# Substitutions in a minibinder against a bacterial pyridoxamine 5'-phosphate oxidase putative domain-containing protein

The starting design was a 63-residue minibinder that laid a four-stranded sheet against a bacterial protein containing a putative pyridoxamine 5'-phosphate oxidase domain. All structures and all judgments of binding were computed, not measured.

Target sequence: MEIRHSADELLGRFKRGSTGILGTVNTNTNESRLRVMYYGVDDDFNCYMMSTKGSPKVEQISMCSSVAFLIFVVEEPYDLSWEIEVNGQAVFLDNDSEIQIALKTMMDRNPFADVALESGITRQFDFFKLIPVTIRFRIYGEALQGNEPTILEFDSNKMP

Starting binder sequence: MISLEELLEIVKDARLLFMFPVDENTVLLFFERPDGTIIIPNLHVDDDGNLTIEVHEAKRKKR

Backbone model:
């Protein structure tokens, strides 16, 4: 096993990003779907996201909670570019306490989570938490030299 | 639900404090009016390409 990067480094990189690509499966058609999502990540690598109620992605997650999430960041020079890929389970949040945590995580550097909750606008959205099972991290220059990605594995017994 | 022209009138004296891009079709804006009211437009483009705007509001508590 050749682990080149620490979990703390991966978490720091994960927290610097703001958007990624969420992959879901439409189980009726067996079609994989992708879209850009704004996210927040906590210290346990859980990602919080929100989506308009009734959207296709919400329906797809409710039918198949196994999802993928990818952050891709272009650096200068390009060989320092990197990605984090998460495979995990999406769980909808259904109480105000959990929703407040999600909002604070997604709006981490901004004090508007409480205002959003008080306004009632959050009722227009479903909130969900991506609980990681596996996270893969690679820096493209290292990958080009034949190095394997850094992999974090998560204990499924800690899922809520 | 309001038009874009109605939104511009509602926020004409307000300042934009924060923009939160929710996902591929949706952004939340946070405006502050002079009286301290926070106006939160939810701007959403539906599957047909139509812009929908729902406006919510709250008072921001001073800390």
């Amino acid at each position: 096993m050749e682990i080149r990067h620490s979990a703390d480094e991966l978490l720091g990189r994960f927290k610097r990003g703001s958007t990624g690509i969420l992959g879901t499966v439409n189980t009726n058609t067996n079609e994989s779907r992708l879209r850009v999502m704004y996210y927040g990540v906590d210290d346990d690598f859980n990602c919080y996201m929100m989506s308009t109620k009734g959207s296709p992605k919400v329906e797809q997650i409710s039918m198949c909670s196994s999802v993928a999430f990818l952050i891709f960041v272009v650096e200068e020079p390009y060989d320092l570019s990197w990605e984090i890929e998460v495979n995990g389970q999406a769980v909808f949040l259904d109480n105000d306490s959990e929703i407040q945590i999600a909002l604070k995580t997604m709006m981490d550097r901004n004090p508007f989570a409480d205002v959003a909750l008080e306004s009632g606008i959050t009722r227009q959205f479903d909130f969900f938490k991506l609980i990681p099972v596996t996270i893969r991290f690679r820096i493209y220059g290292e990958a080009l030299q034949g190095n394997e990605p850094t992999i974090l594995e998560f204990d499924s017994n800690k899922m809520p | 639900m309001i038009s874009l022209e109605e939104l511009l009138e509602i926020v004409k004296d307000a300042r934009l404090l924060f923009m939160f891009p929710v996902d591929e079709n949706t952004v939340l804006l946070f405006f502050e009016r002079p009286d301290g009211t926070i106006i939160i437009p939810n701007l959403h483009v539906d599957d047909d390409g139509n812009l929908t705007i729902e406006v919510h509001e709250a008072k921001r508590k001073k800390r």

Binder V22 and E24 made backbone hydrogen bonds with target Y38 and V36, while binder D23 and E24 formed salt bridges with target K57. Binder F20, L28 and F30 covered a hydrophobic surface including target M50, M107, F112, I121 and F125. The fourth strand ran alongside target residues 118–124. Each round modified the incumbent, the best design so far.

## Round 1

When E54→V and H56→E were introduced into the starting design, predicted binding improved. On the fourth strand, both positions gave up hydrogen bonds to target Q124, and position 56 also lost one to the target S119 backbone. Instead, V54 rested against target Q124 and E56 formed a salt bridge with target R123. Binder H44 gained a hydrogen bond to target T52. The charge pairing plausibly helped, although neither substitution was tested alone. This variant became the incumbent.

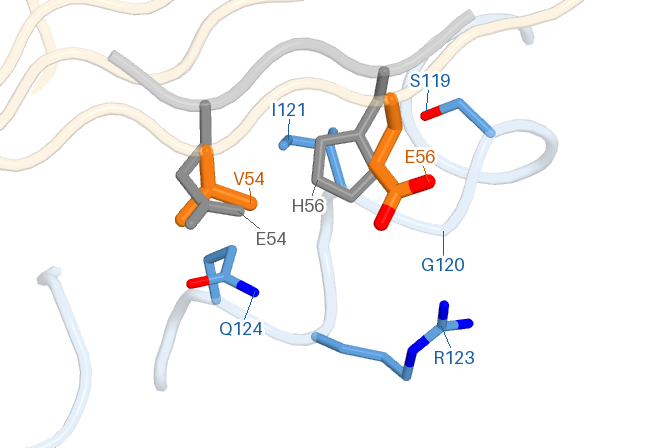
H56→E and E54→V near target S119, I121, R123 and Q124, with old side chains gray, new ones orange and target residues blue. The close-ups each come from a single predicted structure, whose polar contacts are dashed; the description keeps to bonds found in a majority of the models.

## Round 2

For this binder, P21→Y, T26→Y, F30→M and N42→M were together predicted to hinder binding severely. The original residues had contacted target Y38, T52, F112 and I121, respectively, among others. The variant could not be placed reliably on the target, so no new contacts could be assessed.

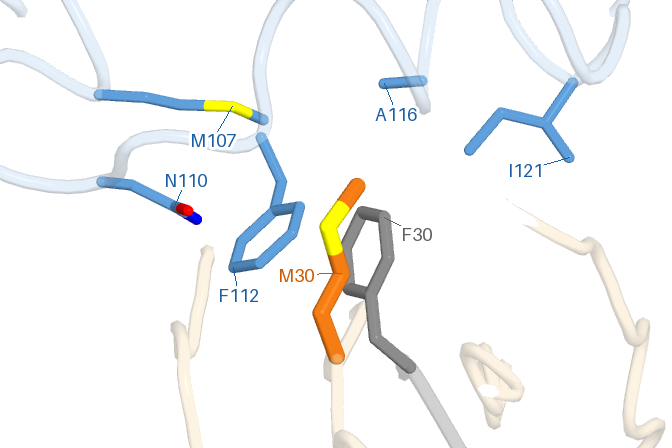
F30→M with target M107, F112 and A116.

## Round 3

The mutant carrying F20→V, E24→Y, E57→Q and A58→M showed greatly diminished predicted binding. On the first strand, V20 kept target M50 and M107 but no longer reached Y38 or M106, suggesting that valine underfilled this site. Y24 lost the loop's contacts with target R35, V36 and K57. Q57 made no lasting contact, and M58's added reach to target V115 and E118 did not compensate.

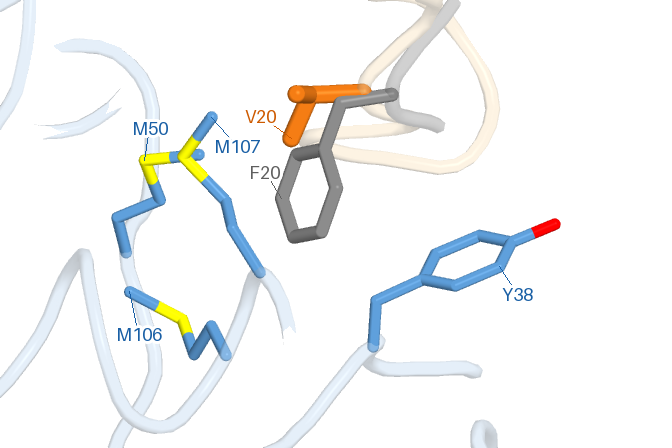
F20→V with target Y38, M50, M106 and M107.

## Round 4

The variant with E24→G and R63→Q had a predicted affinity similar to the incumbent's. G24 only grazed target V36, losing the backbone hydrogen bond and the salt bridge to target K57, while terminal position 63 stayed out of the interface. The E24 contacts therefore appeared dispensable. The incumbent was retained.

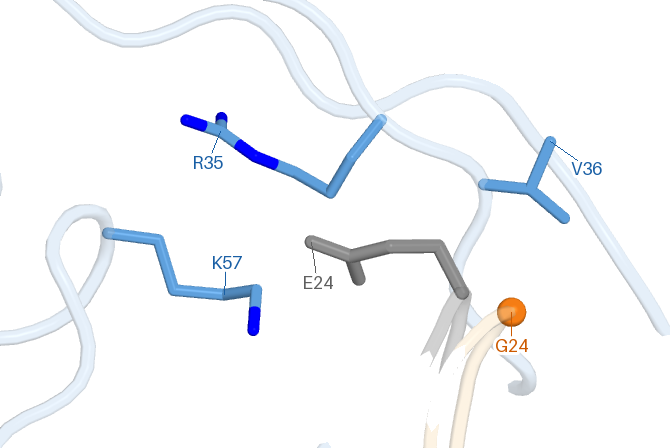
E24→G with target R35, V36 and K57.

## Round 5

I40→V, N42→M and R63→Q left the binder's modelled hold on the target tighter. On the third strand, V40 exchanged target V115 for S119 while keeping I121. M42 added target Q124 to its contacts with I121 and F125, and binder V54 now reached target I121. Flexible, nonpolar methionine probably suited this hydrophobic patch better than asparagine, though its contribution was not isolated. Q63 remained uninvolved. All three substitutions were carried forward.

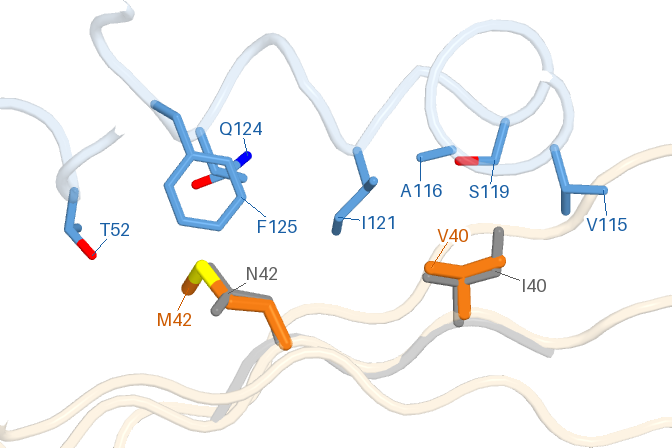
N42→M and I40→V with target V115, S119, I121, Q124 and F125.

## Round 6

When V22→L, T26→M and V54→L were introduced into the incumbent, predicted binding weakened sharply. L22 still touched target M50 and F125 but lost its backbone hydrogen bond to Y38. M26, lacking a hydroxyl, lost the hydrogen bond to target T52, as did binder H44. L54 no longer reached target I121. The larger side chains may have disturbed the close fit those bonds required.

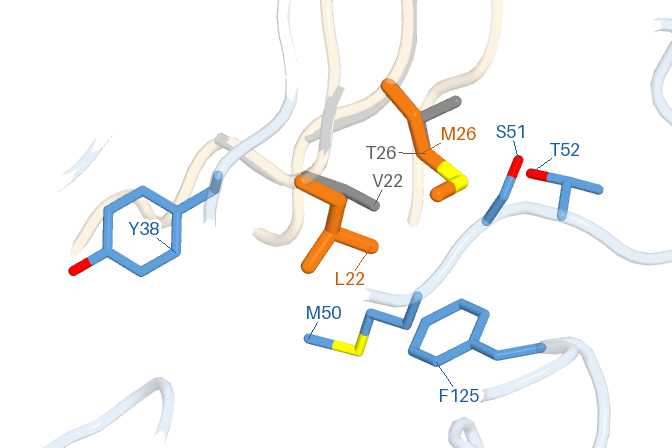
V22→L and T26→M with target Y38, M50, T52 and F125.

## Round 7

The combination of L17→P, V40→A and E57→V was predicted to hinder binding. A40 only brushed target S119 and I121, suggesting that alanine was too small. P17 still met target F112, although proline can distort a strand. Position 57 remained marginal.

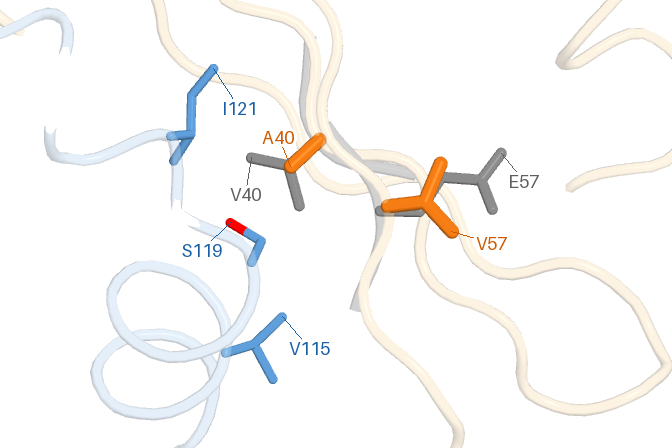
V40→A and E57→V with target V115, S119 and I121.

## Round 8

In the mutant with P21→K, L28→F and E56→D, computed binding was strongly diminished. K21 kept target Y38, and F28 added M50 to its contacts with target I121 and F125. The shorter D56 lost the salt bridge to target R123, and binder D23 no longer nestled against target K57. Lost charge pairing and crowding at position 28 were both possible causes.

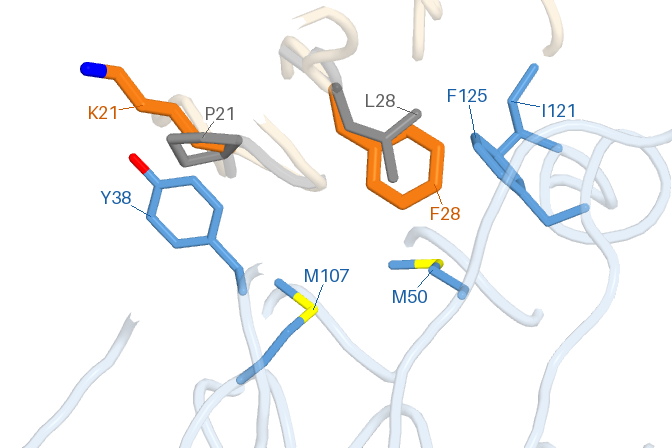
L28→F and P21→K with target Y38, M50, I121 and F125.

## Round 9

The V22→I, E57→R variant had about the same predicted affinity as the incumbent and was not adopted. Unlike leucine in round 6, I22 preserved the backbone hydrogen bond to target Y38, consistent with the strand preference of β-branched residues. Reversing the charge at position 57 left it only skimming target S119.

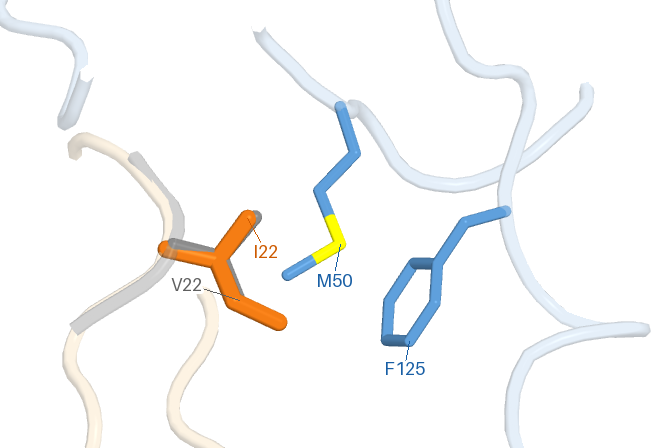
V22→I with target M50 and F125.

## Round 10

F18→Y, E24→I, F30→S and E56→L left the modelled hold far looser. Y18 kept its contacts, but I24 disengaged and L56 could not pair with target R123. On the second strand, S30 retained target F112 but lost V115 and A116, probably leaving hydrophobic surface poorly covered. Binder V22 also lost its backbone hydrogen bond to target Y38.

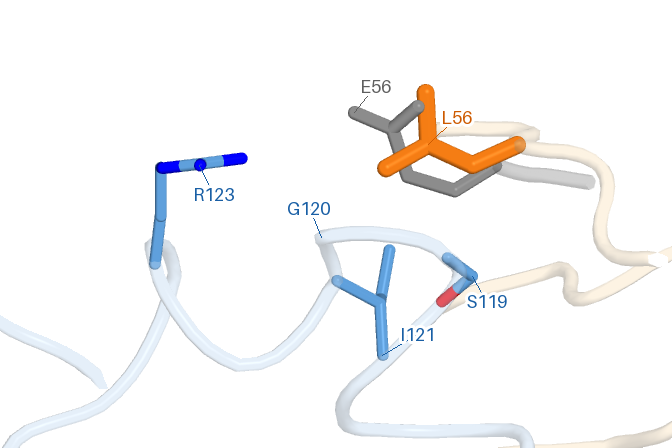
E56→L with target S119, G120, I121 and R123.

## Round 11

When F18→Y and A58→S were introduced, predicted binding was essentially unchanged. Y18 kept target M107 and F112 but not N110, and S58 stayed against target S119. Both positions apparently tolerated a hydroxyl, making Y18 an unlikely main cause of the loss in round 10. The incumbent stood.

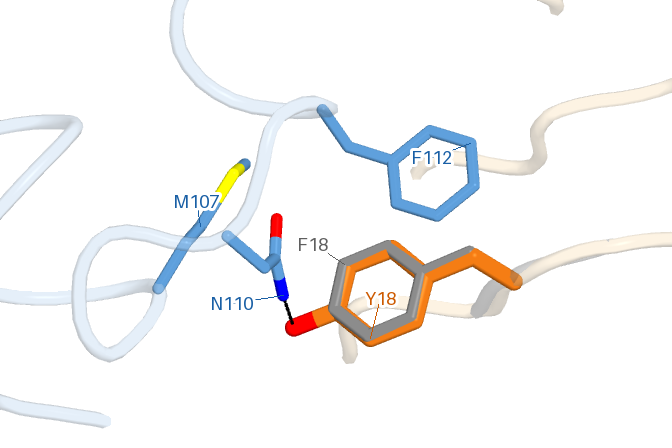
F18→Y with target M107, N110 and F112.

## Round 12

Together, V22→I, E24→D, E56→L and A58→L were predicted to hinder binding. I22 kept its contacts and L58 gained target V115 and E118, but D24 and L56 lost salt bridges to target K57 and R123. Binder H44 also lost its hydrogen bond to target T52. Since round 4 had tolerated losing the E24 bridge, the E56 bridge seemed the more important.

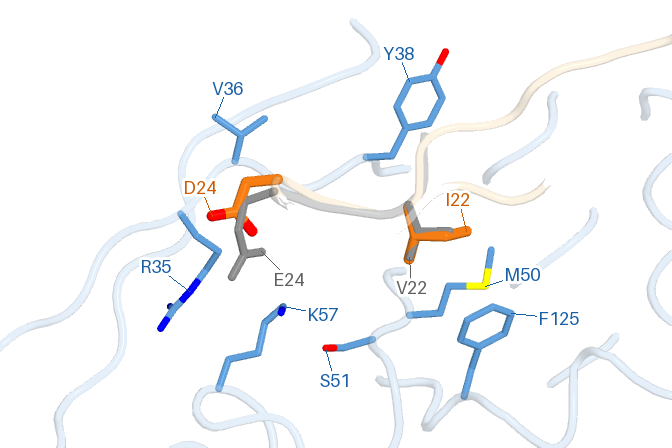
V22→I and E24→D with target R35, V36, Y38, M50, K57 and F125.

## Round 13

The mutant with F18→G and I38→Y preserved predicted binding. Removing the ring at position 18 surrendered target M107 and N110 and most contact with F112. Binder Y38 stayed on target V115, and binder R60 gained a salt bridge to target E118. The ring was either dispensable or compensated for. The incumbent was kept.

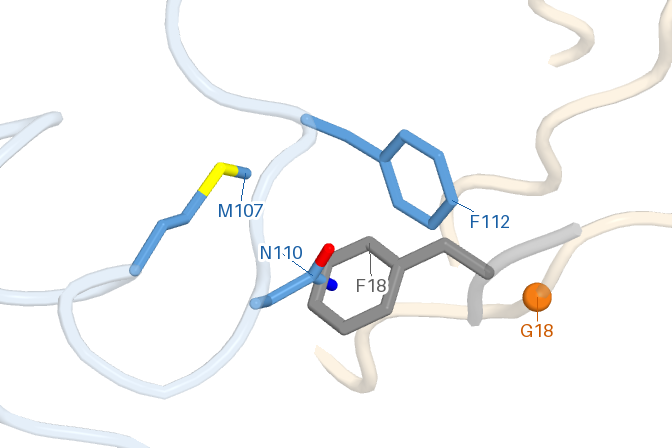
F18→G with target M107, N110 and F112.

## Round 14

The variant with M42→V and D47→W had much lower predicted affinity. The shorter V42 no longer reached target F125, and binder V40, H44 and V54 also lost contacts. W47, in a loop, leaned on target P56, which aspartate had only grazed. The result fitted a need for reach at position 42, although the tryptophan could also have been responsible.

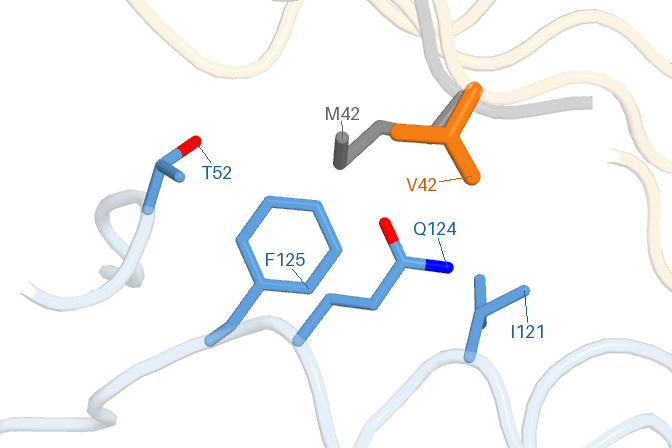
M42→V with target T52, I121, Q124 and F125.

## Round 15

L17→I, F18→I, T26→F and V54→I left the predicted hold much looser. No dependable bound arrangement emerged. As in rounds 2 and 6, a larger residue had replaced T26 and removed the hydroxyl suited to bonding with target T52, making that position a recurring suspect.

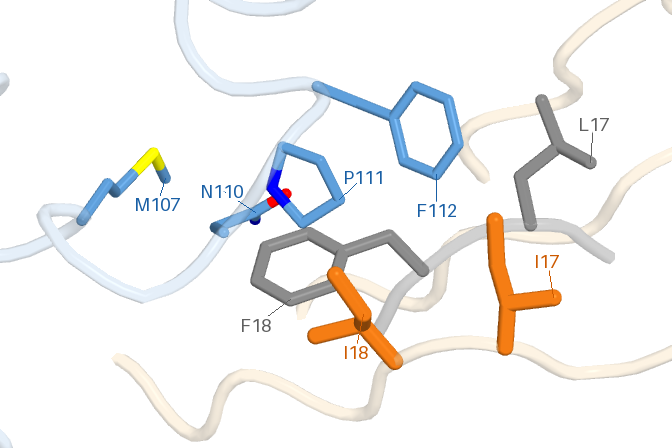
F18→I and L17→I with target M107, N110 and F112.

## Round 16

When V40→D, D47→F, E56→R and A58→L were introduced, predicted binding weakened. D40 and R56 each hydrogen-bonded to target S119, while F47 met target P56 and L58 shifted to target V115 and E118. However, D40 put a charge beside hydrophobic target I121, and R56 replaced the salt bridge to target R123 with a like charge. These costs may have outweighed the new bonds.

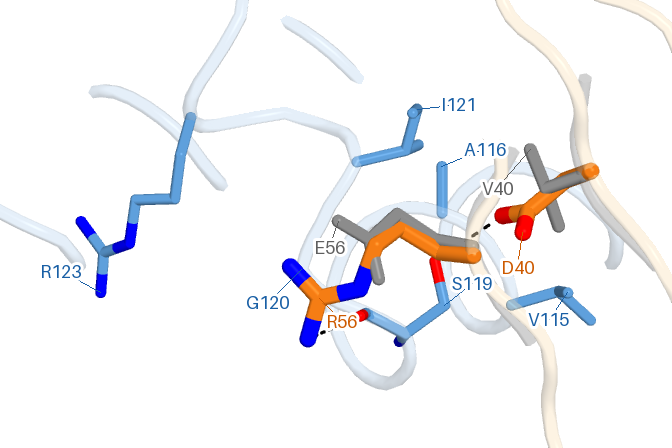
E56→R and V40→D with target S119, G120, I121 and R123.

## Round 17

For this binder, L17→V, F18→G, I38→Y and E57→T were predicted to help binding. V17 kept target F112, and G18 again shed most contacts. Binder Y38 now spanned target F112 and V115, M19 gained a backbone hydrogen bond to target N110, and F30 reached target M107. T57 remained peripheral. Because F18→G with I38→Y had been neutral, the gain apparently required V17, T57 or both, perhaps because β-branched residues favor strands. This variant became the incumbent.

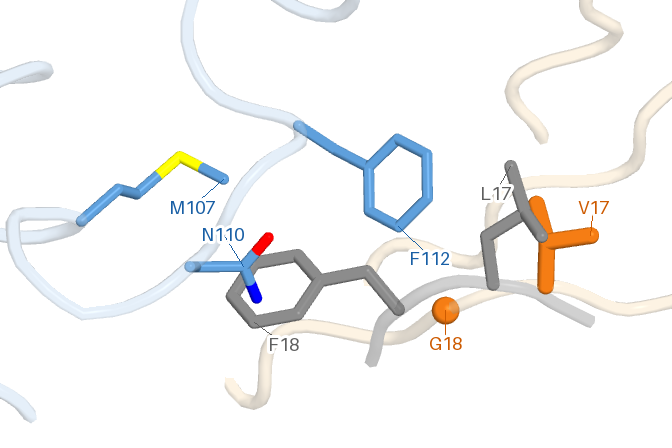
F18→G and L17→V with target M107, N110 and F112.

## Round 18

In the L43→I, R60→A mutant, predicted binding was preserved. Position 43 made no stable target contact in either form, and A60 lost the arginine's contact with target V115, which appeared expendable. Neither substitution was kept.

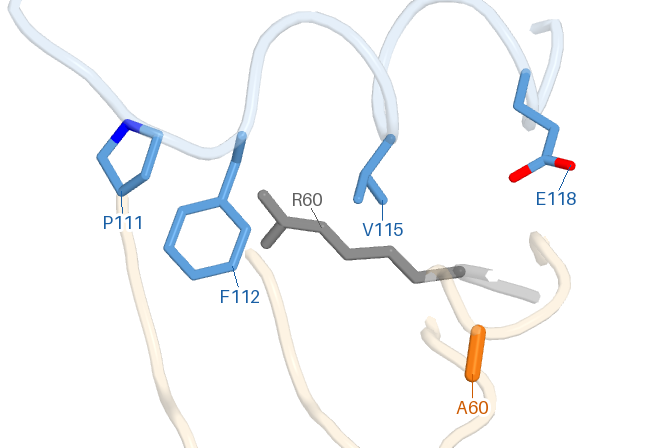
R60→A with target F112, V115 and E118.

## Final design and target preferences

The best design was that of round 17, which retained the substitutions of rounds 1 and 5. It had a confidently modelled interface and far better predicted binding than the starting design.

Final binder sequence: MISLEELLEIVKDARLVGMFPVDENTVLLFFERPDGTYIVPMLHVDDDGNLTIVVETAKRKKQ

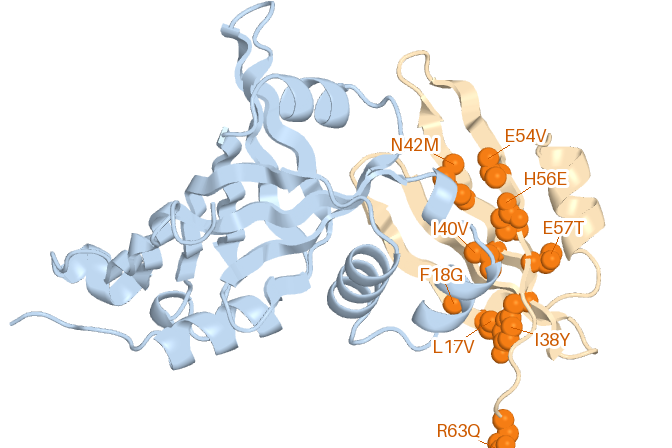
The final complex, with the target pale blue, the binder pale orange and side chains differing from the start as orange spheres.

The predictions favored a hydrophobic sheet face held by a few polar contacts, although every preference was inferred from combined substitutions. Binder F20 and F30 supplied large nonpolar side chains for the surface around target M50, M107 and F112, joined by tyrosine at 38. L28, V40, M42 and V54 enclosed target I121, with L28 and M42 also reaching F125. Valine or isoleucine at 22 maintained backbone pairing with target Y38. The favored polar residues were T26 and H44 at target T52, D23 at target K57, and E56 at target R123.

Positions 18, 24, 57, 60 and 63 tolerated substantial changes. The predictions argued against bulk at 26, leucine at 22, small residues at 20, 30 or 42, alanine or aspartate at 40, and replacing glutamate at 56.